# Substitutions in a minibinder against adenylate kinase

The target was adenylate kinase from Actinomycetes.

Target sequence: MPLLRFDDQVPVRPRKIAVAGAAGSGKSSLARLLGQWGGLPYVELDSLYHGPNWTVRDTWVDEVEQIVSGDAWVIEWQGEEVRSKVSENADLLVWLDHPRWLTTYRVIKRTLSRRINKTVLWSGNTEGPLREFFTDPDYIVKFSWRMHPLIRQRVITVIKENRFPQLHVVRLRGQRQVTAWLNGPLRTAMTRSTVD

Starting binder: MDFTDDLEDYFEDASEELDDDDLEDDLEVDVKYATALISYELFKAIKKVKNSKNANKEAKKEVKKLIKAFLDFVEDAIKEIQ

Computed backbone of the complex, before any changes:
Amino acid sequence: MPLLRFDDQVPVRPRKIAVAGAAGSGKSSLARLLGQWGGLPYVELDSLYHGPNWTVRDTWVDEVEQIVSGDAWVIEWQGEEVRSKVSENADLLVWLDHPRWLTTYRVIKRTLSRRINKTVLWSGNTEGPLREFFTDPDYIVKFSWRMHPLIRQRVITVIKENRFPQLHVVRLRGQRQVTAWLNGPLRTAMTRSTVD
Amino acid sequence: MDFTDDLEDYFEDASEELDDDDLEDDLEVDVKYATALISYELFKAIKKVKNSKNANKEAKKEVKKLIKAFLDFVEDAIKEIQ
């Protein structure tokens, strides 16, 4: 399948959008924005996946399958159990392929800030804080760095194998390309009249 | 202090100034920028703990863990280049 560049026309009005990228790429923020701009429901995948005490919710795969069977949605492209079903149903995969240094830096910056703030300020911040507190910082740093090329390879495999011929993939590298794409090709595609 | 961290703004804006050739995959470039940016964040964390009147033994111990994690990362990243 052809890979769209940031300045290529998006050939469809996208209604079923998946967002791919390494941790620290901003995929959840972009997915939320796409939902807002397109009037598309956005569901944060982590909210389906994580249950109490950091357990994996038993129903999360079925919930993703139900969402992507619909006519309009935005979701992150992650989770080995669901990536193929998301790809089969999506019309657009937005690939945030930022440089490895940038995504690693963003993960480390967030991790350092939260861990130092907890120990210095005695703040028991509520959202997902305990997972990072229990995880060795050496592991988080190494994991973030090592996962980036693996995630890149997963998207490359989708493109090369062409298992989803109706799926359009756009590669965005760096904030400049994201901004230009949002204000150019995506804006144009989102304002298209329906064929009906 | 509103925008006291000009280095942070500079590094976050660096990807906006890169052209397509500068965005090519280059392991040495990735290691260079990652080590520079992480060391800068670590320096800010050390400074925050050192300047805080609320800092305790746990905060100082956490900073030591973060320094060790960074040094281990640098070692691994350099080995990956080779």

All structures were modeled, and the binding outcomes were predicted from those models rather than measured.

## 1. L27->F and D76->S

In the starting binder, L27 on helix 2 grazed target R100 and W145, and D76 on helix 3 formed a salt bridge with target R146. Predicted binding was much weaker after the substitutions, so the starting design remained the current lead. F27 packed against W145, while S76 only brushed target K142. The lost salt bridge or the bulkier ring could have contributed, but their effects were not separated.

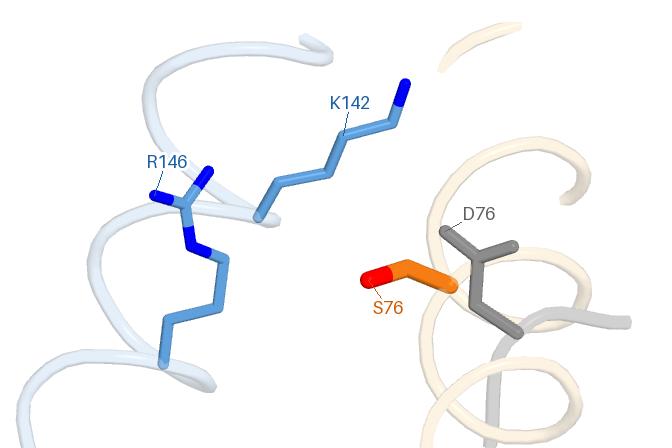
D76->S near target K142 and R146, with the old side chain in gray, the new one in orange and target residues in blue. In every panel, a dashed line is a polar contact in that particular model; the text goes by what most predictions agree on, which may be fewer bonds.

## 2. A34->L and D72->S

Binder A34 on helix 2 rested against target W101, and D72 on helix 3 lay against the like-charged target D138. Predicted binding was essentially unchanged, and neither substitution was kept. L34 also reached target T104, Y105 and W145, and S72 hydrogen-bonded to target K142. However, the binder shifted and its D30 lost a hydrogen bond to the W101 backbone, which may have offset the gains.

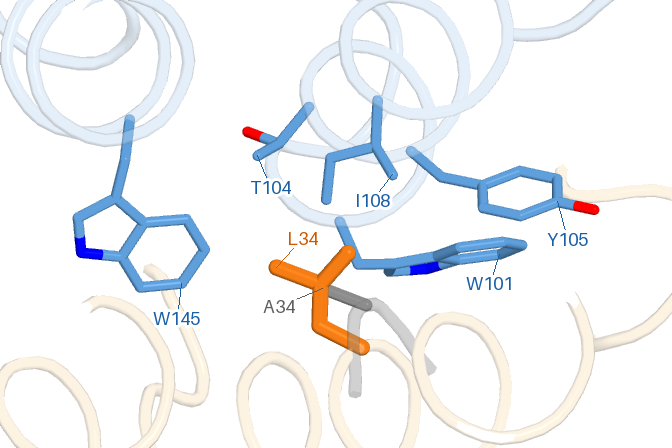
A34->L with target W101, T104, Y105, I108 and W145.

## 3. L37->Y and K48->N

On binder helix 2, L37 packed against target W101 and Y105, and K48 hydrogen-bonded to target N117. Computed binding held level, leaving the current lead in place. Y37 met the same aromatic side chains, whereas N48 had no lasting contact. This suggested that position 37 had room for a ring and that the lysine's hydrogen bond was dispensable.

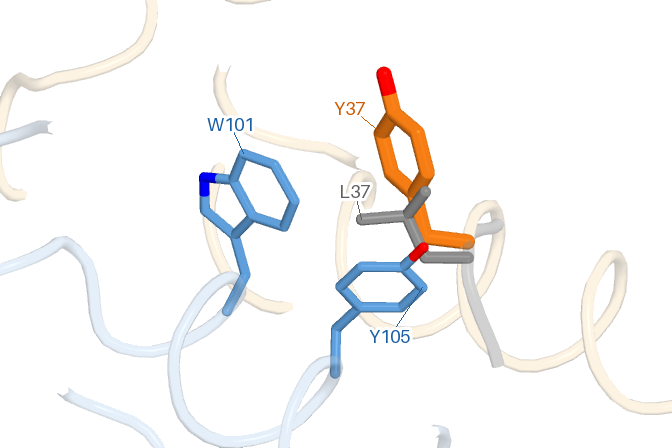
L37->Y beside target W101 and Y105.

## 4. D20->V and D76->H

Binder loop residue D20 hydrogen-bonded to target Q177, and D76 paired with target R146. The candidate matched the current lead in predicted binding and was not adopted. V20 settled against target P99, W101 and G174, while H76 only skimmed K142, W145 and R146. The salt bridge thus seemed replaceable, making its loss alone a less likely explanation for candidate 1.

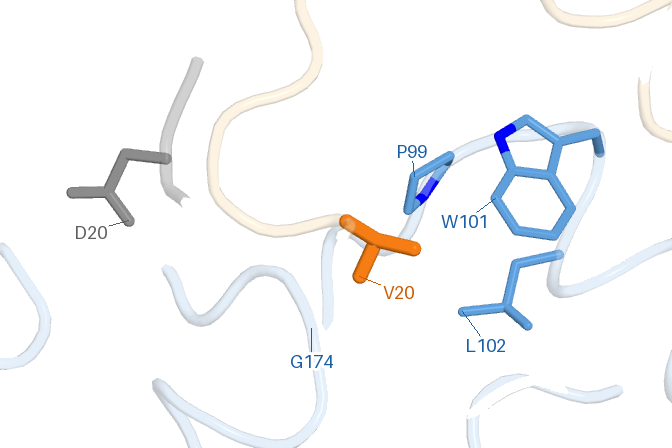
D20->V with target P99, W101, L102 and G174, the old binder overlaid on the new pose.

## 5. L23->Y and V63->Y

Binder L23, in the loop, lay against target P99 and R173 and made a backbone hydrogen bond to R173. V63 on helix 3 lightly touched target I116. Predicted binding stayed about the same, and the current lead was retained. Y23 only grazed R173 and Y63 made no steady contact. In the shifted pose, binder F11 reached target W101 and A77 reached W145, perhaps compensating.

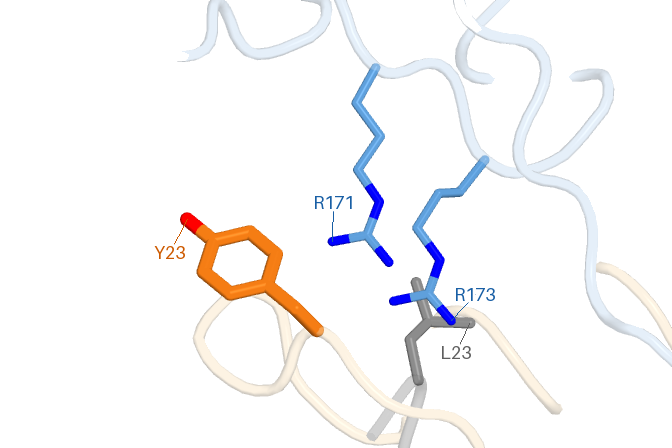
L23->Y near target R171 and R173, the old binder overlaid on the new pose.

## 6. N54->W and E80->V

Binder loop residue N54 brushed target V120. E80, on helix 3, formed a salt bridge with target R100 and a hydrogen bond with W145. The substitutions were predicted to destabilize the complex severely and were discarded. No reliable binding arrangement emerged, so new contacts could not be assigned. Valine can make neither of the glutamate's polar interactions, a plausible cause, though the large tryptophan could also have interfered.

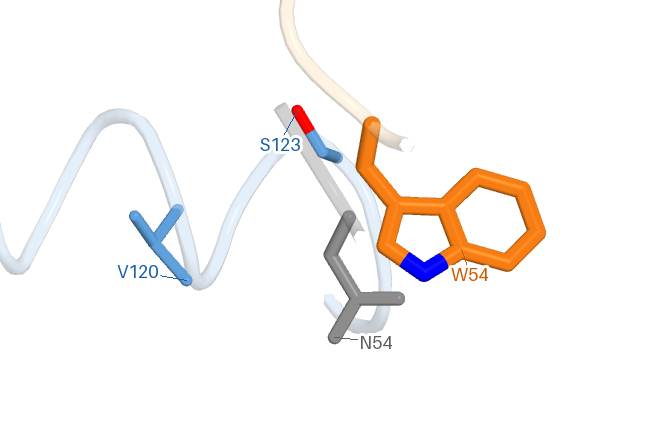
N54->W near target V120 and S123.

## 7. E16->S and D25->Y

E16 on binder helix 1 had no stable target contact, while loop residue D25 formed salt bridges with target R152 and R173. Computed binding barely moved, and the current lead stood. As the pose shifted, S16 grazed target R176. Y25 packed on target H98, P99 and both arginines, hydrogen-bonding to R173 and the D97 backbone. These interactions apparently made up for the missing charge.

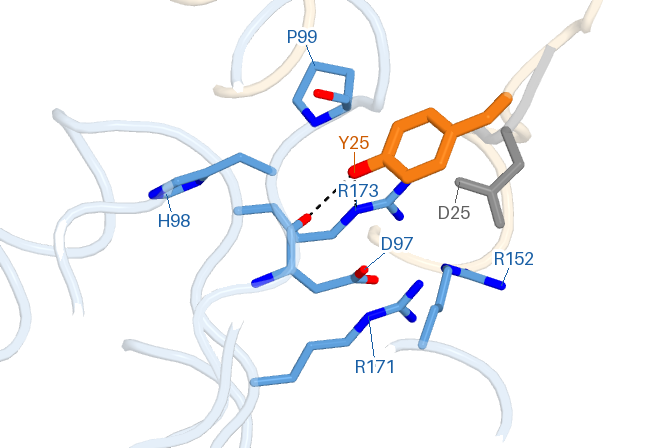
D25->Y among target D97, H98, P99, R152, R171 and R173.

## 8. A14->H and L37->I

Binder A14 on helix 1 just reached target W101, and L37 lay on W101 and Y105. Predicted binding was reduced, so the candidate was dropped. H14 found no steady partner and I37 kept the leucine's partners, but the binder moved and its D30 stopped packing on W101. Isoleucine branches near the backbone and may have fitted less well than leucine or tyrosine, although H14 could equally have been responsible.

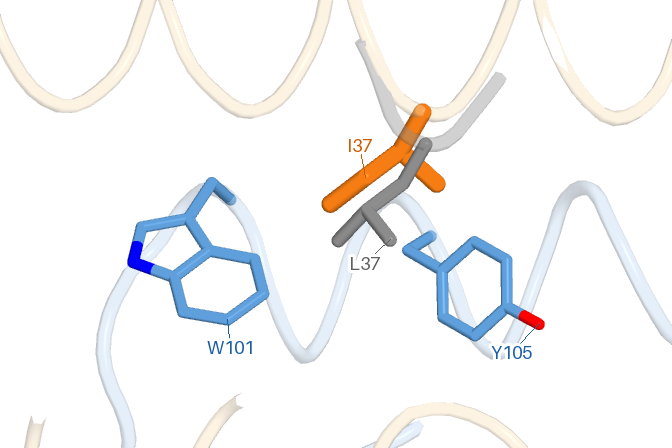
L37->I against target W101 and Y105.

## 9. E16->W and D25->E

This candidate again changed binder E16, which had no regular partner, and D25, which paired with target R152 and R173. There was no appreciable change in predicted binding, and the current lead stayed. W16 likewise made no lasting contact. The longer E25 formed salt bridges with target R152 and R171 but approached the negatively charged target D97, probably an even trade.

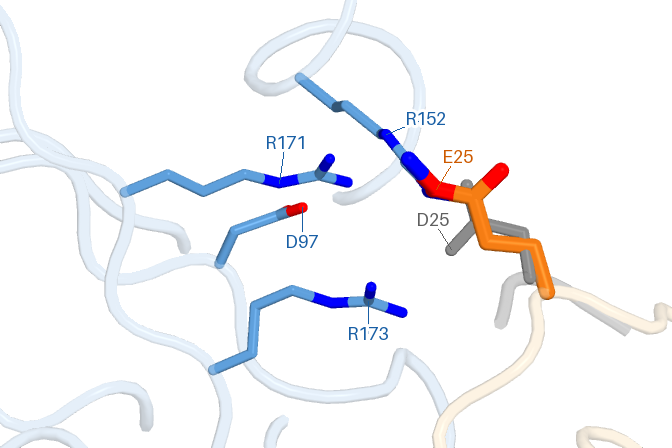
D25->E with target D97, R152, R171 and R173.

## 10. E16->D and V31->L

Binder E16 lacked a consistent target contact, and V31 on helix 2 packed against target W145. Computed binding went down, and the pair was set aside. D16 brushed target Q175 and L31 still lay on W145, so the local contacts explained little. Since position 16 had tolerated serine and tryptophan, crowding by the larger leucine was a possibility, as was aspartate's poor helix-forming tendency.

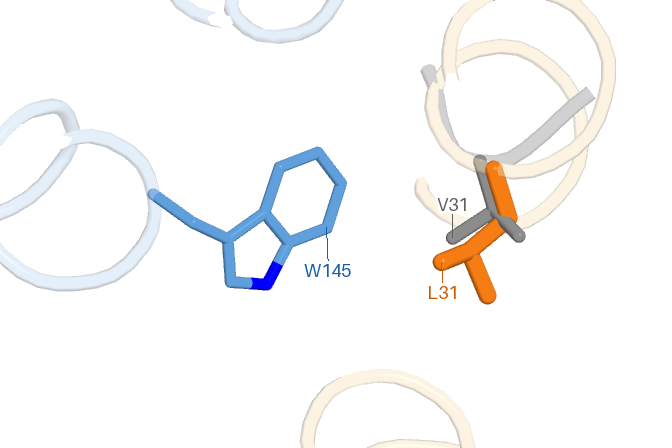
V31->L next to target W145.

## 11. A34->I and A69->I

Binder A34 touched target W101, and A69 on helix 3 sat against target P137 and D138. Predicted binding was improved, and this candidate became the current lead. I34 spanned target W101, T104, Y105, I108 and W145, while I69 kept the alanine's partners. The pose shifted, bringing binder F70 onto target I108, L112 and V141.

Fuller hydrophobic packing probably outweighed the loss of the binder's E12 and D76 salt bridges. Leucine at position 34 had brought no predicted gain in candidate 2, so isoleucine's shape may have mattered, but the accompanying substitutions also differed.

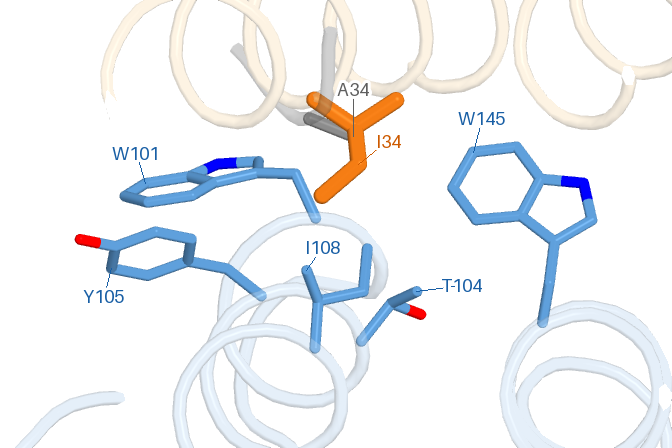
A34->I with target W101, T104, Y105, I108 and W145.

## 12. E17->D and F73->L

In the new lead, E17 on helix 1 had no steady target contact, and F73 on helix 3 packed against target V141 and W145. The candidate showed weaker predicted binding and was not kept. D17 also lacked a partner. L73 retained the ring's partners and added target T104, but the binder shifted and its F70 left target I108 and L112. The smaller side chain may have supported the surrounding packing less well.

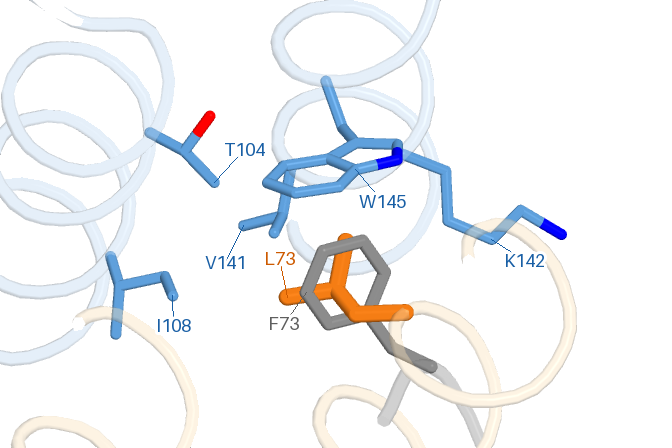
F73->L amid target T104, I108, V141, K142 and W145.

## 13. E41->N and L42->V

On binder helix 2, E41 hydrogen-bonded to target Y105 and packed on Y105 and L112, while L42 skimmed L112. The pair was predicted to destabilize the complex, and the current lead was kept. N41 preserved the Y105 interactions, but neither shorter side chain reached L112. Binder I34 also lost target I108 as the pose moved. Thinner coverage of this hydrophobic stretch was a likely cause.

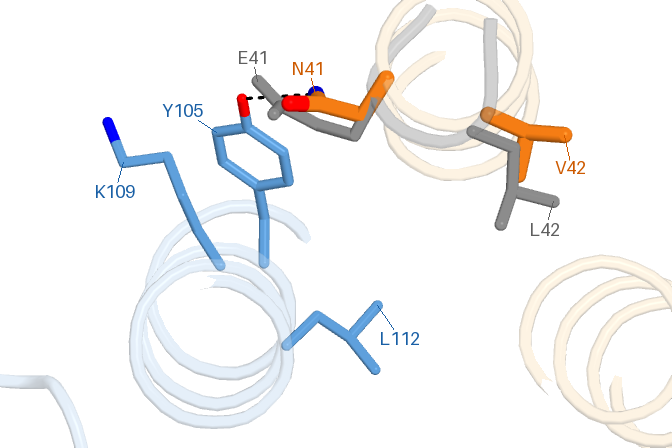
E41->N and L42->V near target Y105, K109 and L112.

## 14. L27->Q and I34->H

Binder L27 lightly touched target R100 and W145, and I34 packed among target W101, T104, Y105, I108 and W145. Computed binding went down sharply, and the candidate was abandoned. Q27 had no steady contact, and H34 met only target W101 and L102. In the altered pose, binder D30 and V31 came away from W145. A polar ring probably suited this hydrophobic site poorly, though both candidates that replaced L27 had fared badly.

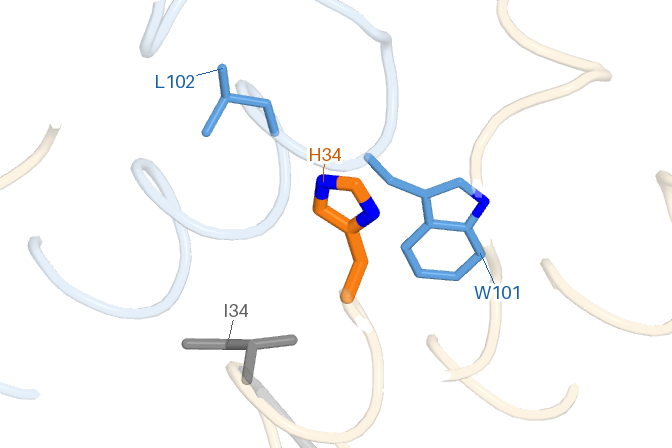
I34->H with target W101 and L102, the old binder overlaid on the new pose.

## 15. Y33->F and I38->T

On binder helix 2, Y33 lay against target W101 and I38 against target I108. Predicted binding was stronger, and the candidate took over as the current lead, carrying I34 and I69 with it. F33 and T38 kept the same partners. The pose shifted, and E8 on binder helix 1 gained packing on target L102 and Y105 and a salt bridge with R106. The slightly smaller side chains may have allowed better seating, but neither was tested alone.

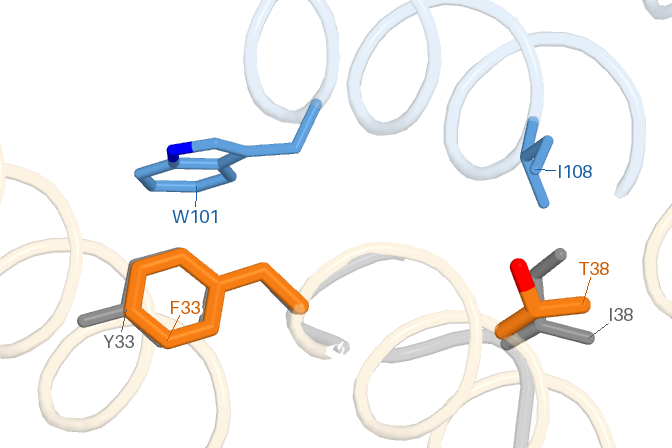
Y33->F and I38->T against target W101 and I108.

## 16. S52->E and N56->D

Neither S52 nor N56, both in a binder loop, made regular contact with the target. Adding the acidic side chains left predicted binding about where it was, and they were not carried forward. E52 packed on target V120, while D56 stayed without a partner. Neither formed a salt bridge, which may explain why the added charge did so little.

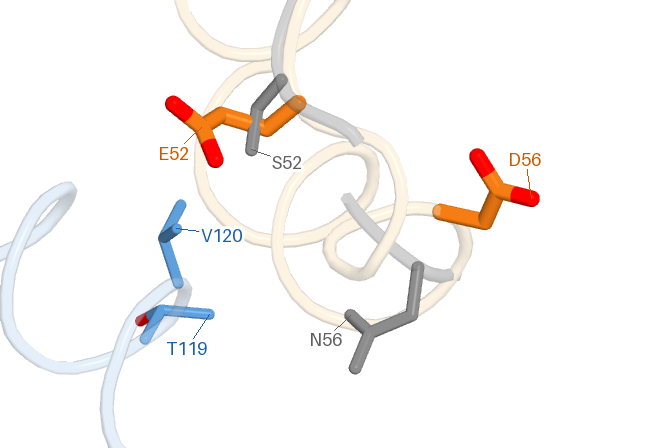
S52->E and N56->D near target T119 and V120.

## 17. L37->E and F73->E

Binder L37 packed on target W101 and Y105, and F73 now contacted target T104, I108, V141 and W145. Predicted binding was greatly reduced, and the current lead remained. The model gave no dependable placement for the binder. Burying carboxylates against largely nonpolar surfaces is costly and probably disrupted the interface, although the share of each substitution was unknown.

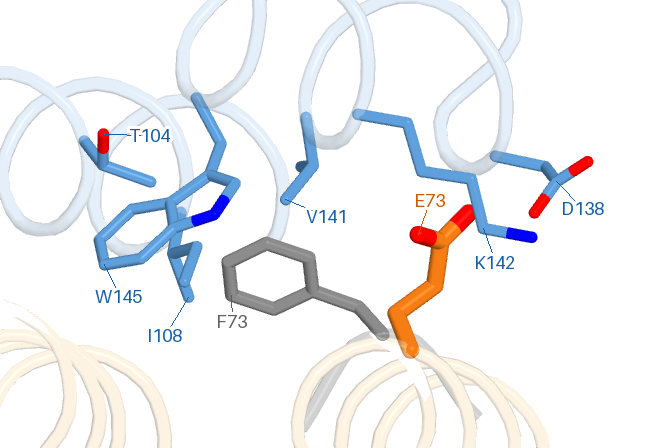
F73->E with target T104, I108, D138, V141, K142 and W145, the variant overlaid on the earlier design's pose.

## 18. E12->Q and A59->G

E12 on binder helix 1 hydrogen-bonded to the backbone of target Q175, and A59 on helix 3 grazed target T119. Computed binding was effectively the same, so neither substitution was taken up. Q12 only brushed target G174 and Q175, and G59 lightly touched T119 and V120. Both positions appeared to contribute little.

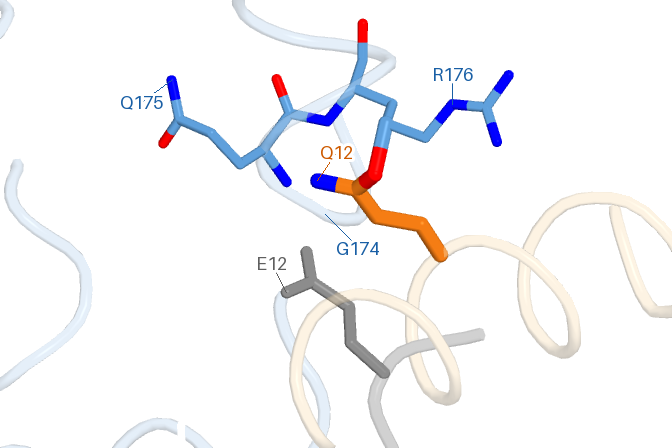
E12->Q near target G174, Q175 and R176, the old binder overlaid on the new pose.

## Final design and target preferences

Candidate 15 was the best design overall, combining Y33->F, A34->I, I38->T and A69->I. Its predicted binding was much stronger than that of the starting binder, and its interface was modeled with confidence.

Final binder: MDFTDDLEDYFEDASEELDDDDLEDDLEVDVKFITALTSYELFKAIKKVKNSKNANKEAKKEVKKLIKIFLDFVEDAIKEIQ

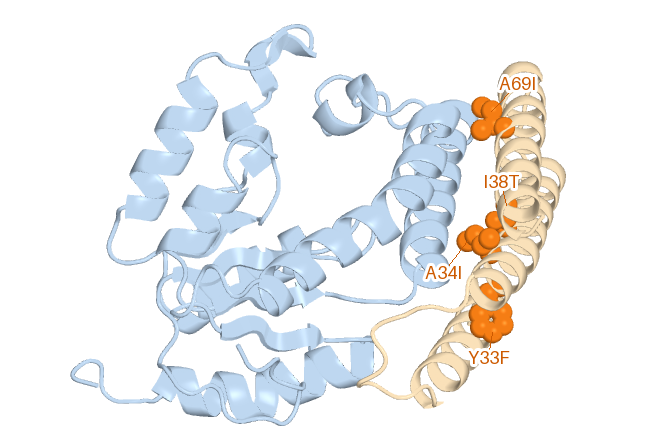
The final complex, with the target in pale blue, the binder in pale orange and side chains that differ from the start as orange spheres.

The predictions favored broad hydrophobic coverage of target W101, T104, Y105, I108, L112, V141 and W145 by binder helices 2 and 3. On the binder, that meant isoleucine at 34, leucine or tyrosine at 37, and phenylalanine at 70 and 73. The best design also had F33 on target W101, a compact T38 on I108, and I69 on P137 and D138, though each arrived as part of a pair.

Around that core, the models favored keeping binder E41 against target Y105, with L42 beside it, and E80 paired with target R100 and W145. Other acidic binder residues complemented target R106, R115, R152 and R173, but some polar contacts were exchangeable, including those of D25, K48 and D76.

The predictions argued against charge at binder positions 37 and 73, histidine at 34, and shorter side chains at 41, 42 and 73. They also gave reason for caution in replacing L27, V31 or E80. Because every candidate carried paired substitutions, these preferences for individual positions remained inferences.